# Side-chain changes in a minibinder against 8-oxo-dGTP diphosphatase

Target, 8-oxo-dGTP diphosphatase from Calditrichota: MIPVTAALIVNDQGEVLIARRKSHLRNGGKWEFPGGKLRPGEAPEACLCRELEEEMGITIEVYAPFWAVNHAYPTQNILLLGYFCRITGENWRLTDHDEIRWVSRFRLLDYDLSDADVEIARRLRQLPALPSMKSTPS

Starting minibinder: MPPRLTAREVKRRKQRLIRRAVYYLRIIGDDDDDDDDEAAQAGFNAAWYALWDLGVDSAEVLEEIIKAVQ

Predicted complex (target, then binder):
């Protein structure tokens, strides 16, 4: 079982960030919640901060857990750990993605998401409201 | 006065929640019944949220859960 993180980055309009993988990479052309595999001994929150800076050039604050998914892929079983995040710093540099998009939680399932991300998107759609940050800039 | 948990009480609740999380992950990974999978996913997440609220070391807790599930 491999622990993997997913960032559920929420903006002031209550939209969630998804990113499309570059066409030549594994899962190319699919949309995803950005994140990555934990390093040995790494906290999931630290993993998210590291991966988002590395892949997208953004700084985030992780403020709540969300739905974790145990999903079996043909080669491996993953535990996908979802966390609500807010962007706190932007120096956008996409390395593995060719597009980002802010999407209402009610529209996420219109996108070609990876199988584990579909499960998170279903749960996001069912929420009565997205969780508030501990401190709101507005 | 709101009750404060002692270190021993935090450890006891942490271990109970870890055992519960492991129980539900084993059901998800091991059975053919999709109805059990949905309930087990919810059970795992309830334990996972409670661990977050307890304020425990998430890296340590996750390592213990994964090791126990094998």
């Amino acid at each position: 079982m491999i622990p993997v993180t997913a960032a559920l980055i929420v903006n002031d309009q209550g939209e969630v960030l998804i990113a499309r993988r570059k066409s030549h990479l594994r899962n190319g052309g699919k949309w995803e919640f950005p994140g990555g595999k934990l390093r040995p001994g790494e906290a999931p929150e630290a993993c998210l901060c590291r991966e988002l800076e590395e892949e997208m050039g953004i700084t985030i604050e992780v403020y709540a857990p969300f739905w974790a998914v145990n999903h079996a892929y043909p080669t491996q079983n993953i535990l996908l750990l979802g966390y609500f995040c807010r962007i706190t710093g932007e120096n956008w540099r996409l390395t593995d993605h060719d597009e980002i998009r802010w999407v209402s939680r009610f529209r996420l399932l219109d996108y070609d998401l990876s199988d584990a991300d579909v499960e998170i998107a279903r749960r996001l759609r069912q929420l009565p409201a997205l969780p508030s940050m501990k401190s709101t800039p507005s | 006065m709101p009750p404060r948990l002692t270190a021993r009480e935090v450890k006891r609740r942490k271990q109970r929640l870890i055992r519960r999380a492991v129980y539900y992950l084993r059901i998800i990974g091991d059975d053919d019944d999709d109805d059990d999978d949905e309930a087990a996913q919810a059970g795992f997440n309830a334990a996972w949220y409670a661990l977050w609220d307890l304020g425990v070391d998430s890296a340590e807790v996750l390592e213990e859960i994964i090791k126990a599930v094998q």

All structures and binding changes described here were predicted by computation, not observed in experiments.

## Trial 1: I28T/N45L/A59F

The binder's I28, in helix 1, rested on the target's N70. N45, in helix 2, lay against target W67 and A68 and hydrogen-bonded to the A68 backbone, while A59, in helix 3, touched target A43.

The predicted effect was strongly negative. No reliable complex could be modelled, so the loss could not be traced to any one mutation.

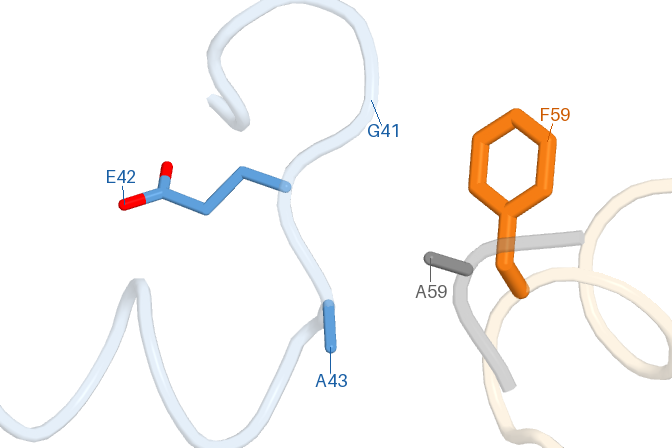
A59F beside target G41, E42 and A43, with the old side chain in gray, the new one in orange and target residues in blue. Each close-up shows one of several predicted models, with close polar atoms joined by dashes; only those that persist from model to model count as bonds in the text.

## Trial 2: E38Q/V69F

The binder's E38, in helix 2, grazed the target's R123, and V69, in helix 3, brushed target M1.

This pair had a negative predicted effect. F69 settled against M1, but Q38 made no lasting contact. Removing a negative charge near the arginine may have cost more than the ring added.

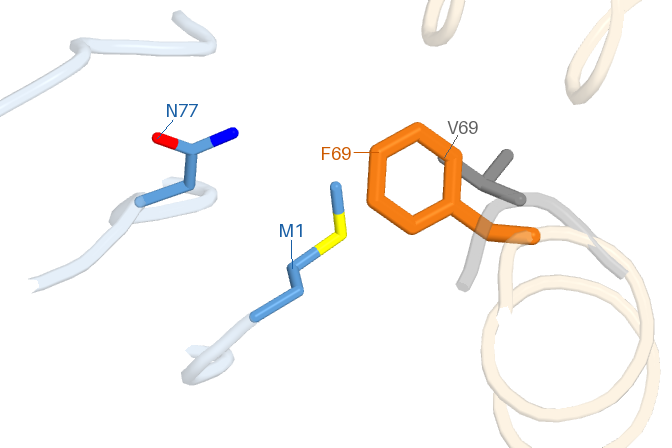
V69F with target M1 and N77.

## Trial 3: L25W/F44I/L62F

One hydrophobic residue changed in each binder helix. L25 had touched the target's M1, F44 had covered target A68 and L79, and L62 had nestled among target P3, P44 and L81.

The result was a large negative predicted effect, with no dependable binding arrangement. All three replacements were hydrophobic too, which suggested that size and shape mattered at one or more of these sites.

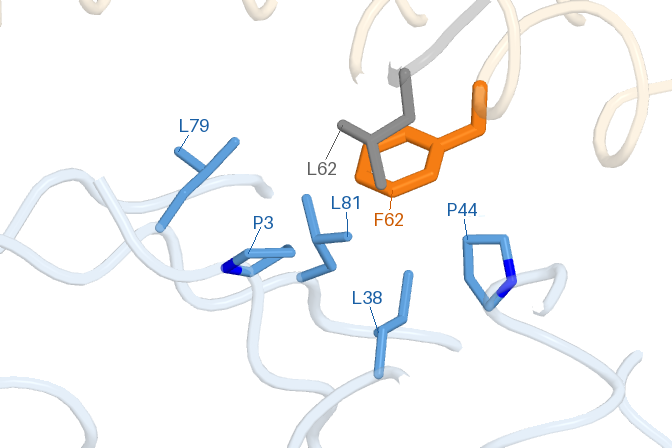
L62F among target P3, L38, P44, L79 and L81.

## Trial 4: G29T/W48F

The binder's G29, in helix 1, barely reached the target's N70. W48, in helix 2, leaned on target L81.

The predicted effect was negative. T29 only skimmed M1 and N70, F48 kept the L81 contact, and binder Y49 lost touch with target F66. The smaller ring may have filled the interface less well, though it was not tested alone.

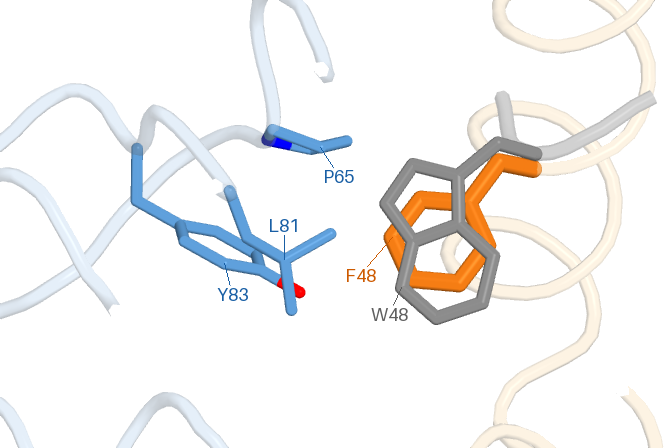
W48F with target P65, L81 and Y83.

## Trial 5: Q41I/W52N

Both positions lay in binder helix 2. Q41 lightly touched the target strand from W67 to N70, and W52 spread across target E45, Y63, A64, P65 and Y83.

Together the mutations had a strongly negative predicted effect, and the binder could not be placed with confidence. A small polar asparagine probably could not cover the surface that the tryptophan had buried, although Q41I may have contributed.

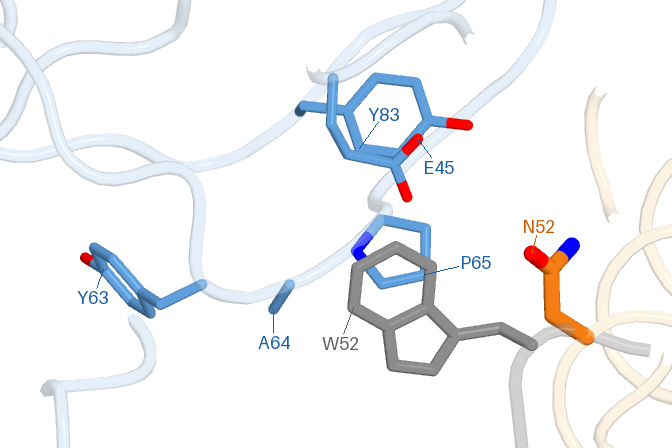
W52N facing target E45, Y63, A64, P65 and Y83.

## Trial 6: N45I/A59L

These mutations replaced the binder asparagine bonded to the target's A68 backbone and the alanine beside target A43.

The predicted effect was neutral, and neither was kept. I45 still touched W67 and A68 but could not form the hydrogen bond, which binder Q41 now supplied. L59 extended along the target loop from G41 to A43, while binder I66 left target P3. Gains and losses may have cancelled.

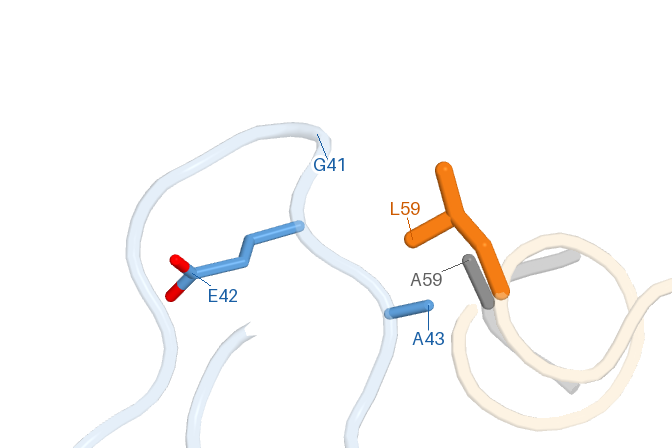
A59L along target G41, E42 and A43.

## Trial 7: E38S/Q41V

The binder's E38 had been loosely near the target's R123, and Q41 had skimmed target W67 through N70.

Here the predicted effect was negative. V41 sat against W67, but S38 had no stable partner. As in trial 2, the loss accompanied removal of the acid near R123. Valine also gave up glutamine's reach and its ability to form side-chain hydrogen bonds.

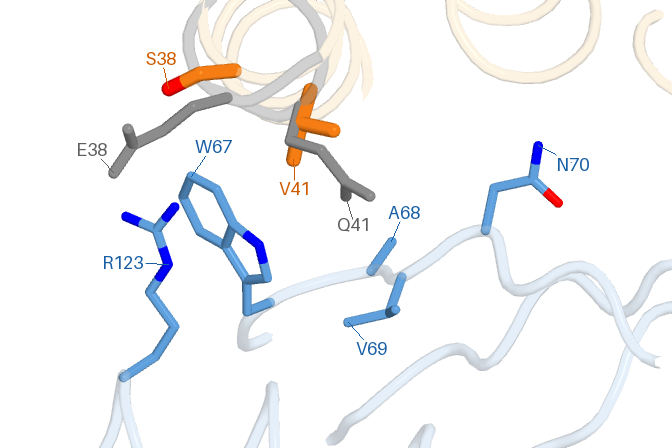
Q41V and E38S with target W67, A68, V69, N70 and R123.

## Trial 8: E38D/N45Y

The binder's acid near target R123 was shortened, and its asparagine on target W67 and A68 became aromatic.

The predicted effect was essentially nil, so the starting design stayed. D38 formed a salt bridge with R123 but also approached the like-charged target E119. Y45 lay along target P65, F66 and W67, hydrogen-bonding to the backbone of P65 instead of A68. Each mutation seemed to bring both a benefit and a cost.

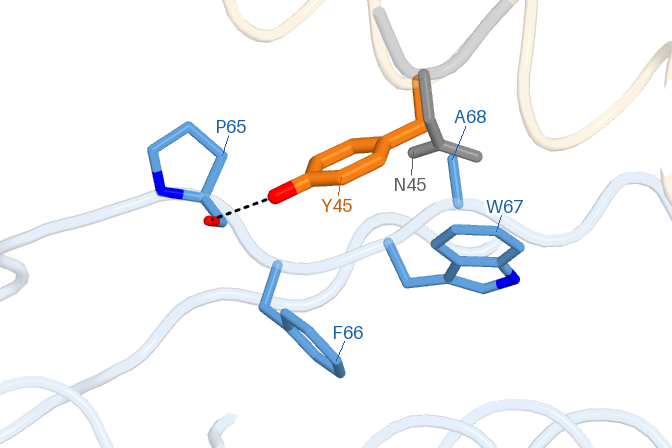
N45Y with target P65, F66, W67 and A68.

## Trial 9: A42G/F44Y

In binder helix 2, A42 just reached the target's W67, and F44 lay on target A68 and L79.

A strongly negative predicted effect followed, and the model found no convincing complex. Glycine tends to destabilize helices, and tyrosine would bring a hydroxyl to a nonpolar patch. Either could have been responsible.

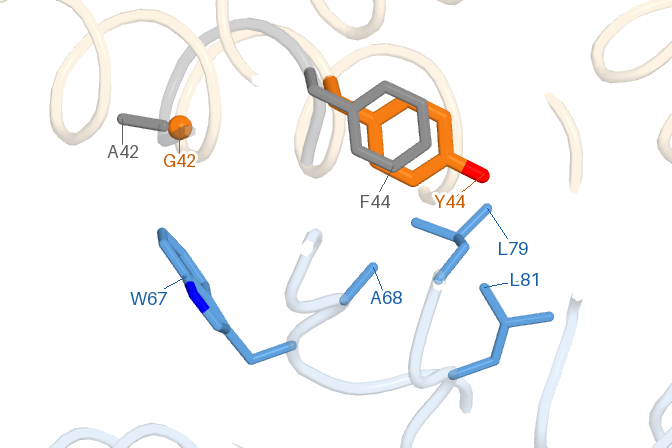
F44Y and A42G with target W67, A68, L79 and L81.

## Trial 10: L25I/A59L

The binder's L25 had rested against the target's M1, and A59 against target A43.

The predicted effect was neutral, and the mutations were not retained. I25 preserved the M1 contact, L59 again spanned target G41 to A43, and binder Q41 gained a hydrogen bond to target N70. The loop apparently had room for leucine but offered little reward for it.

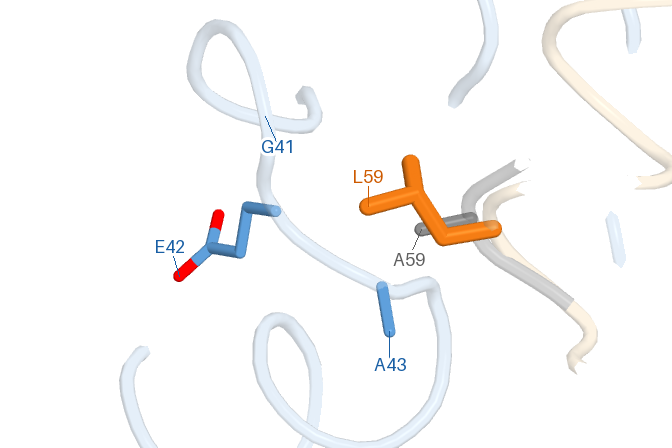
A59L beside target G41, E42 and A43.

## Trial 11: F44M/N45M

Methionine replaced both binder F44, which covered the target's A68 and L79, and binder N45, which touched target W67 and bonded to the A68 backbone.

The predicted effect was negative. M44 no longer reached L79, and binder L25 left target M1. M45 lost the hydrogen bond, although binder Q41 took it over. Since that exchange had been tolerated in trial 6, the missing phenyl ring was the likelier cause.

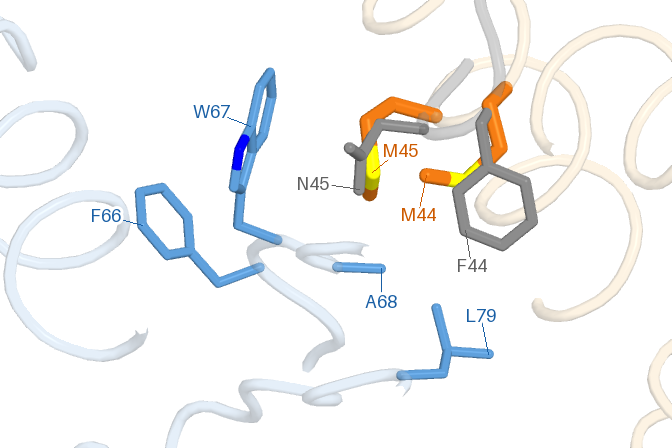
N45M and F44M with target F66, W67, A68 and L79.

## Trial 12: Q41E/I66L

The binder's Q41 had only glancing contact with target W67 through N70. I66, in helix 3, touched the target's P3.

The predicted effect was positive, and this became the best design so far. E41 lay against W67, hydrogen-bonded to it and to the N70 backbone, and formed a salt bridge with target R123. L66 reached target M1 as well as P3, and binder L25 and A42 settled onto target L79 and W67, respectively. Glutamate plausibly helped by adding a complementary charge at glutamine's length, but its share could not be separated from that of I66L.

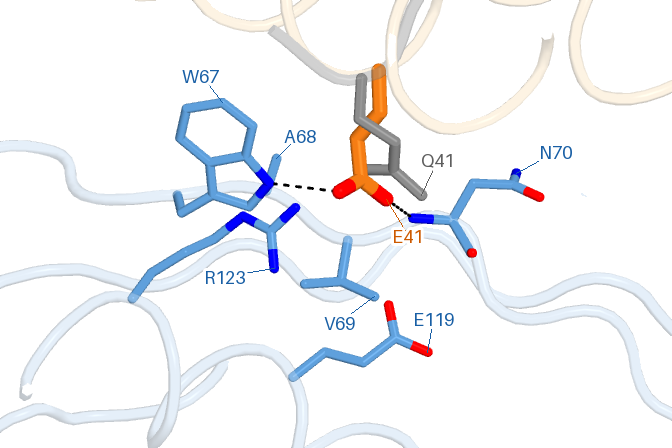
Q41E with target W67, A68, V69, N70, E119 and R123.

## Trial 13: D37K/A42I

In the best design so far, helix 2 residue D37 had no persistent partner on the target, while A42 touched the target's W67.

This pair had a positive predicted effect and was carried forward. I42 stayed on W67, and K37 remained clear of the target. Binder W48 exchanged its contact with target L81 for a hydrogen bond to target Y83, while binder E41 and Y49 each lost a bond to the target backbone. Isoleucine may have covered W67 better, or lysine may have eased repulsion in an acidic stretch of the binder. The contacts did not settle the question.

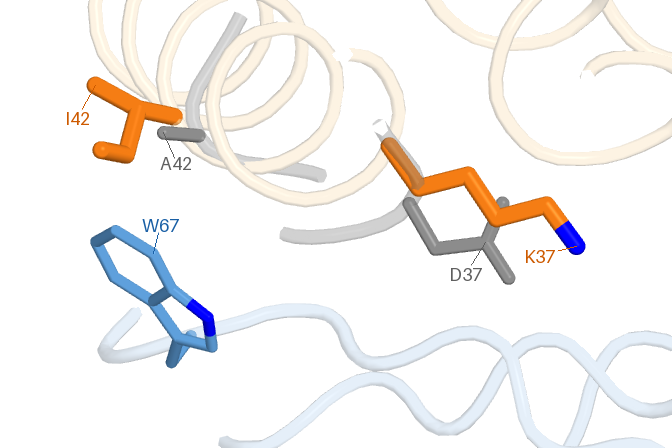
A42I and D37K with target W67.

## Trial 14: N45V/A59N

The binder's N45 still bonded to the target's A68 backbone, and A59 still touched target A43.

The predicted effect was negative and large. N59 hydrogen-bonded to the backbone of target G41, but V45 lost the A68 bond and binder E41 came away from target W67. Unlike in trial 6, no neighbor replaced the missing bond. Both new residues also suit helices poorly, which may have added to the loss.

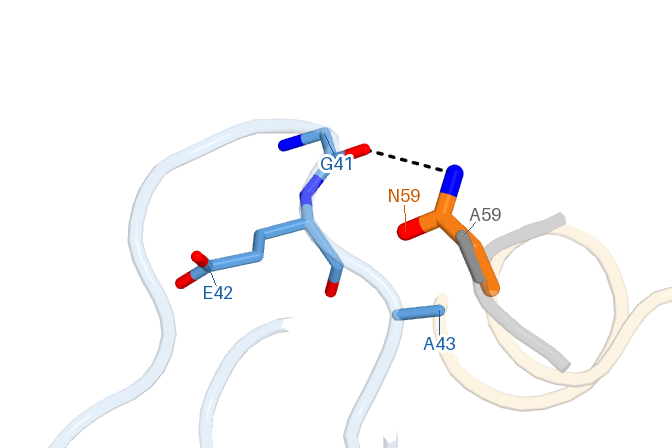
A59N with target G41, E42 and A43.

## Trial 15: I42L/F44Y

The binder's I42 sat against the target's W67, and F44 against target A68 and L79.

Predicted binding suffered a large negative effect. L42 kept the W67 contact, whereas Y44 touched A68 but lost L79. Because F44Y also featured in the large loss of trial 9, a poorly accommodated hydroxyl was the more likely explanation.

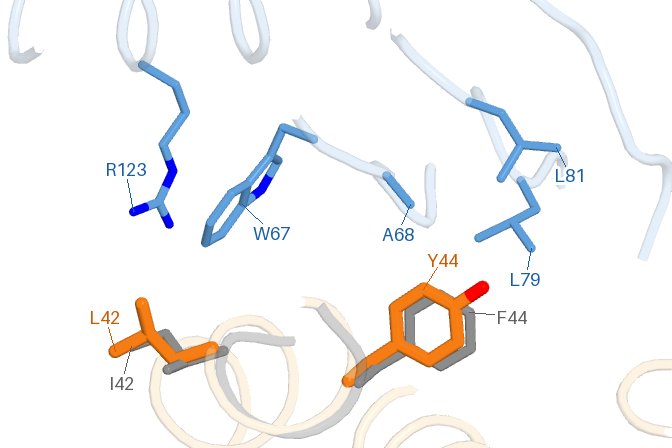
F44Y and I42L with target W67, A68, L79, L81 and R123.

## Trial 16: I28S/A59F

The binder's I28 had leaned on the target's N70, and A59 on target A43.

The predicted effect was neutral, leaving the best design so far unchanged. S28 hydrogen-bonded to N70, F59 lay along target G41 to A43, and binder W48 swapped its bond to target Y83 for contact with L81. Phenylalanine could evidently fit at 59, so it was unlikely to explain trial 1 by itself.

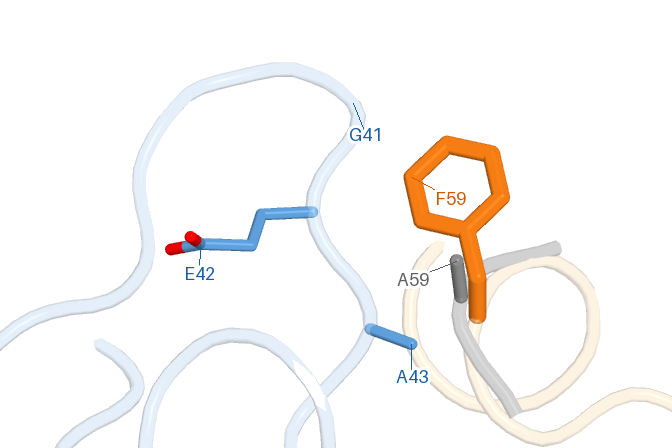
A59F along target G41, E42 and A43.

## Trial 17: R16E/G29Q/Y49V

Neither R16 nor G29, both in binder helix 1, had a lasting contact with the target. Y49, in helix 2, covered the target's P65 and F66 and hydrogen-bonded to the F66 backbone.

The predicted effect was positive, and all three mutations were kept. Q29 reached target M1 and hydrogen-bonded to target N77, V49 touched only P65, and E16 stayed out of the interface. Glutamine may have helped by bridging a gap and by steadying the helix better than glycine, though no variant isolated it.

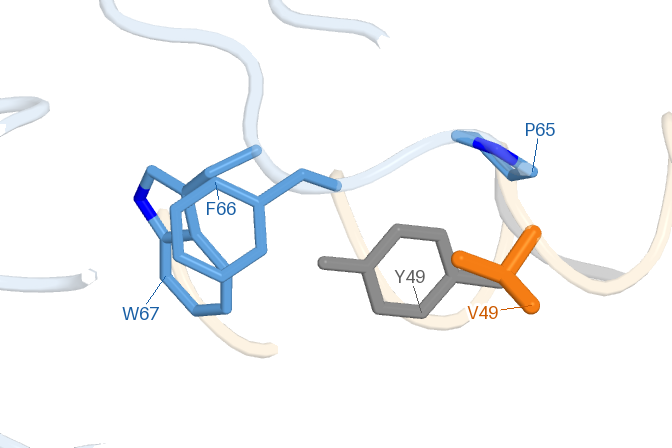
Y49V with target P65, F66 and W67.

## Trial 18: L25Y/Q29F/W52I

The binder's L25 lay on target M1 and L79, and Q29 touched M1 and bonded to target N77. W52 covered target E45, Y63 through P65, and Y83.

The predicted effect was strongly negative. Y25 hydrogen-bonded to N77, and F29 spread over target N70, H71, A72 and N77. However, I52 merely grazed P65, and binder E41 and I42 both left target W67. As in trial 5, losing the broad tryptophan ring was a probable cause.

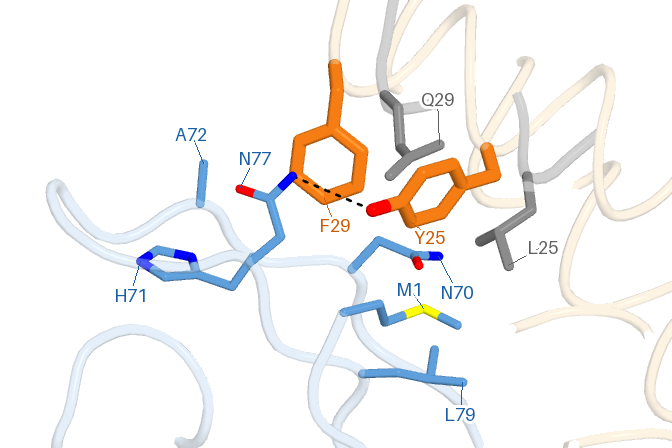
Q29F and L25Y with target M1, N70, H71, A72, N77 and L79.

## The resulting design and the target's preferences

The best design overall came from trial 17 and carried R16E/G29Q/D37K/Q41E/A42I/Y49V/I66L. Relative to the start, the predicted effect was strongly positive, and the interface was modelled with confidence.

Final minibinder: MPPRLTAREVKRRKQELIRRAVYYLRIIQDDDDDDDKEAAEIGFNAAWVALWDLGVDSAEVLEEILKAVQ

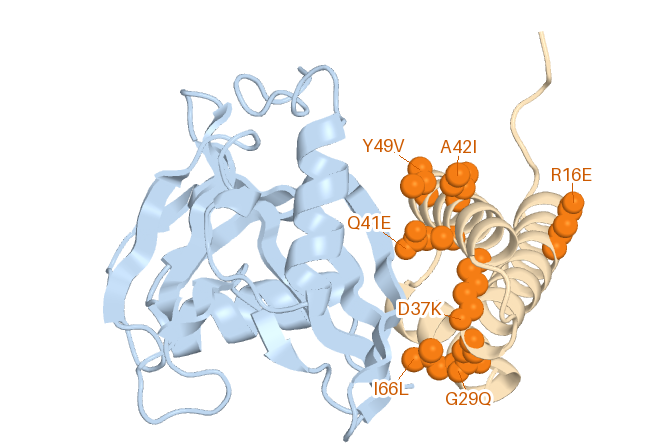
The final complex, with the target in pale blue, the binder in pale orange and side chains that differ from the start as orange spheres.

The predictions favored a binder whose helix 2 laid large aromatic residues on the target's strands: W52 over the patch around P65 and Y83, F44 on A68 and L79, and W48 beside Y83. On the same helix, they favored acids at 38 and 41 facing target R123, isoleucine at 42 against target W67, and a hydrogen bond to the target backbone, supplied by N45. Valine was enough at 49.

On the flanking helices, the favored design placed aliphatic residues at 25, 62 and 66 against target M1, P3, P44, L79 and L81. Binder Q29 and S58 hydrogen-bonded to target N77 and E45, respectively. Extra bulk at 59 brought no evident gain.

Although mutations were always tested in groups, the predictions consistently disfavored shrinking W52, replacing F44 even with tyrosine, removing the charge at 38, and putting a branched hydrophobic residue at 41.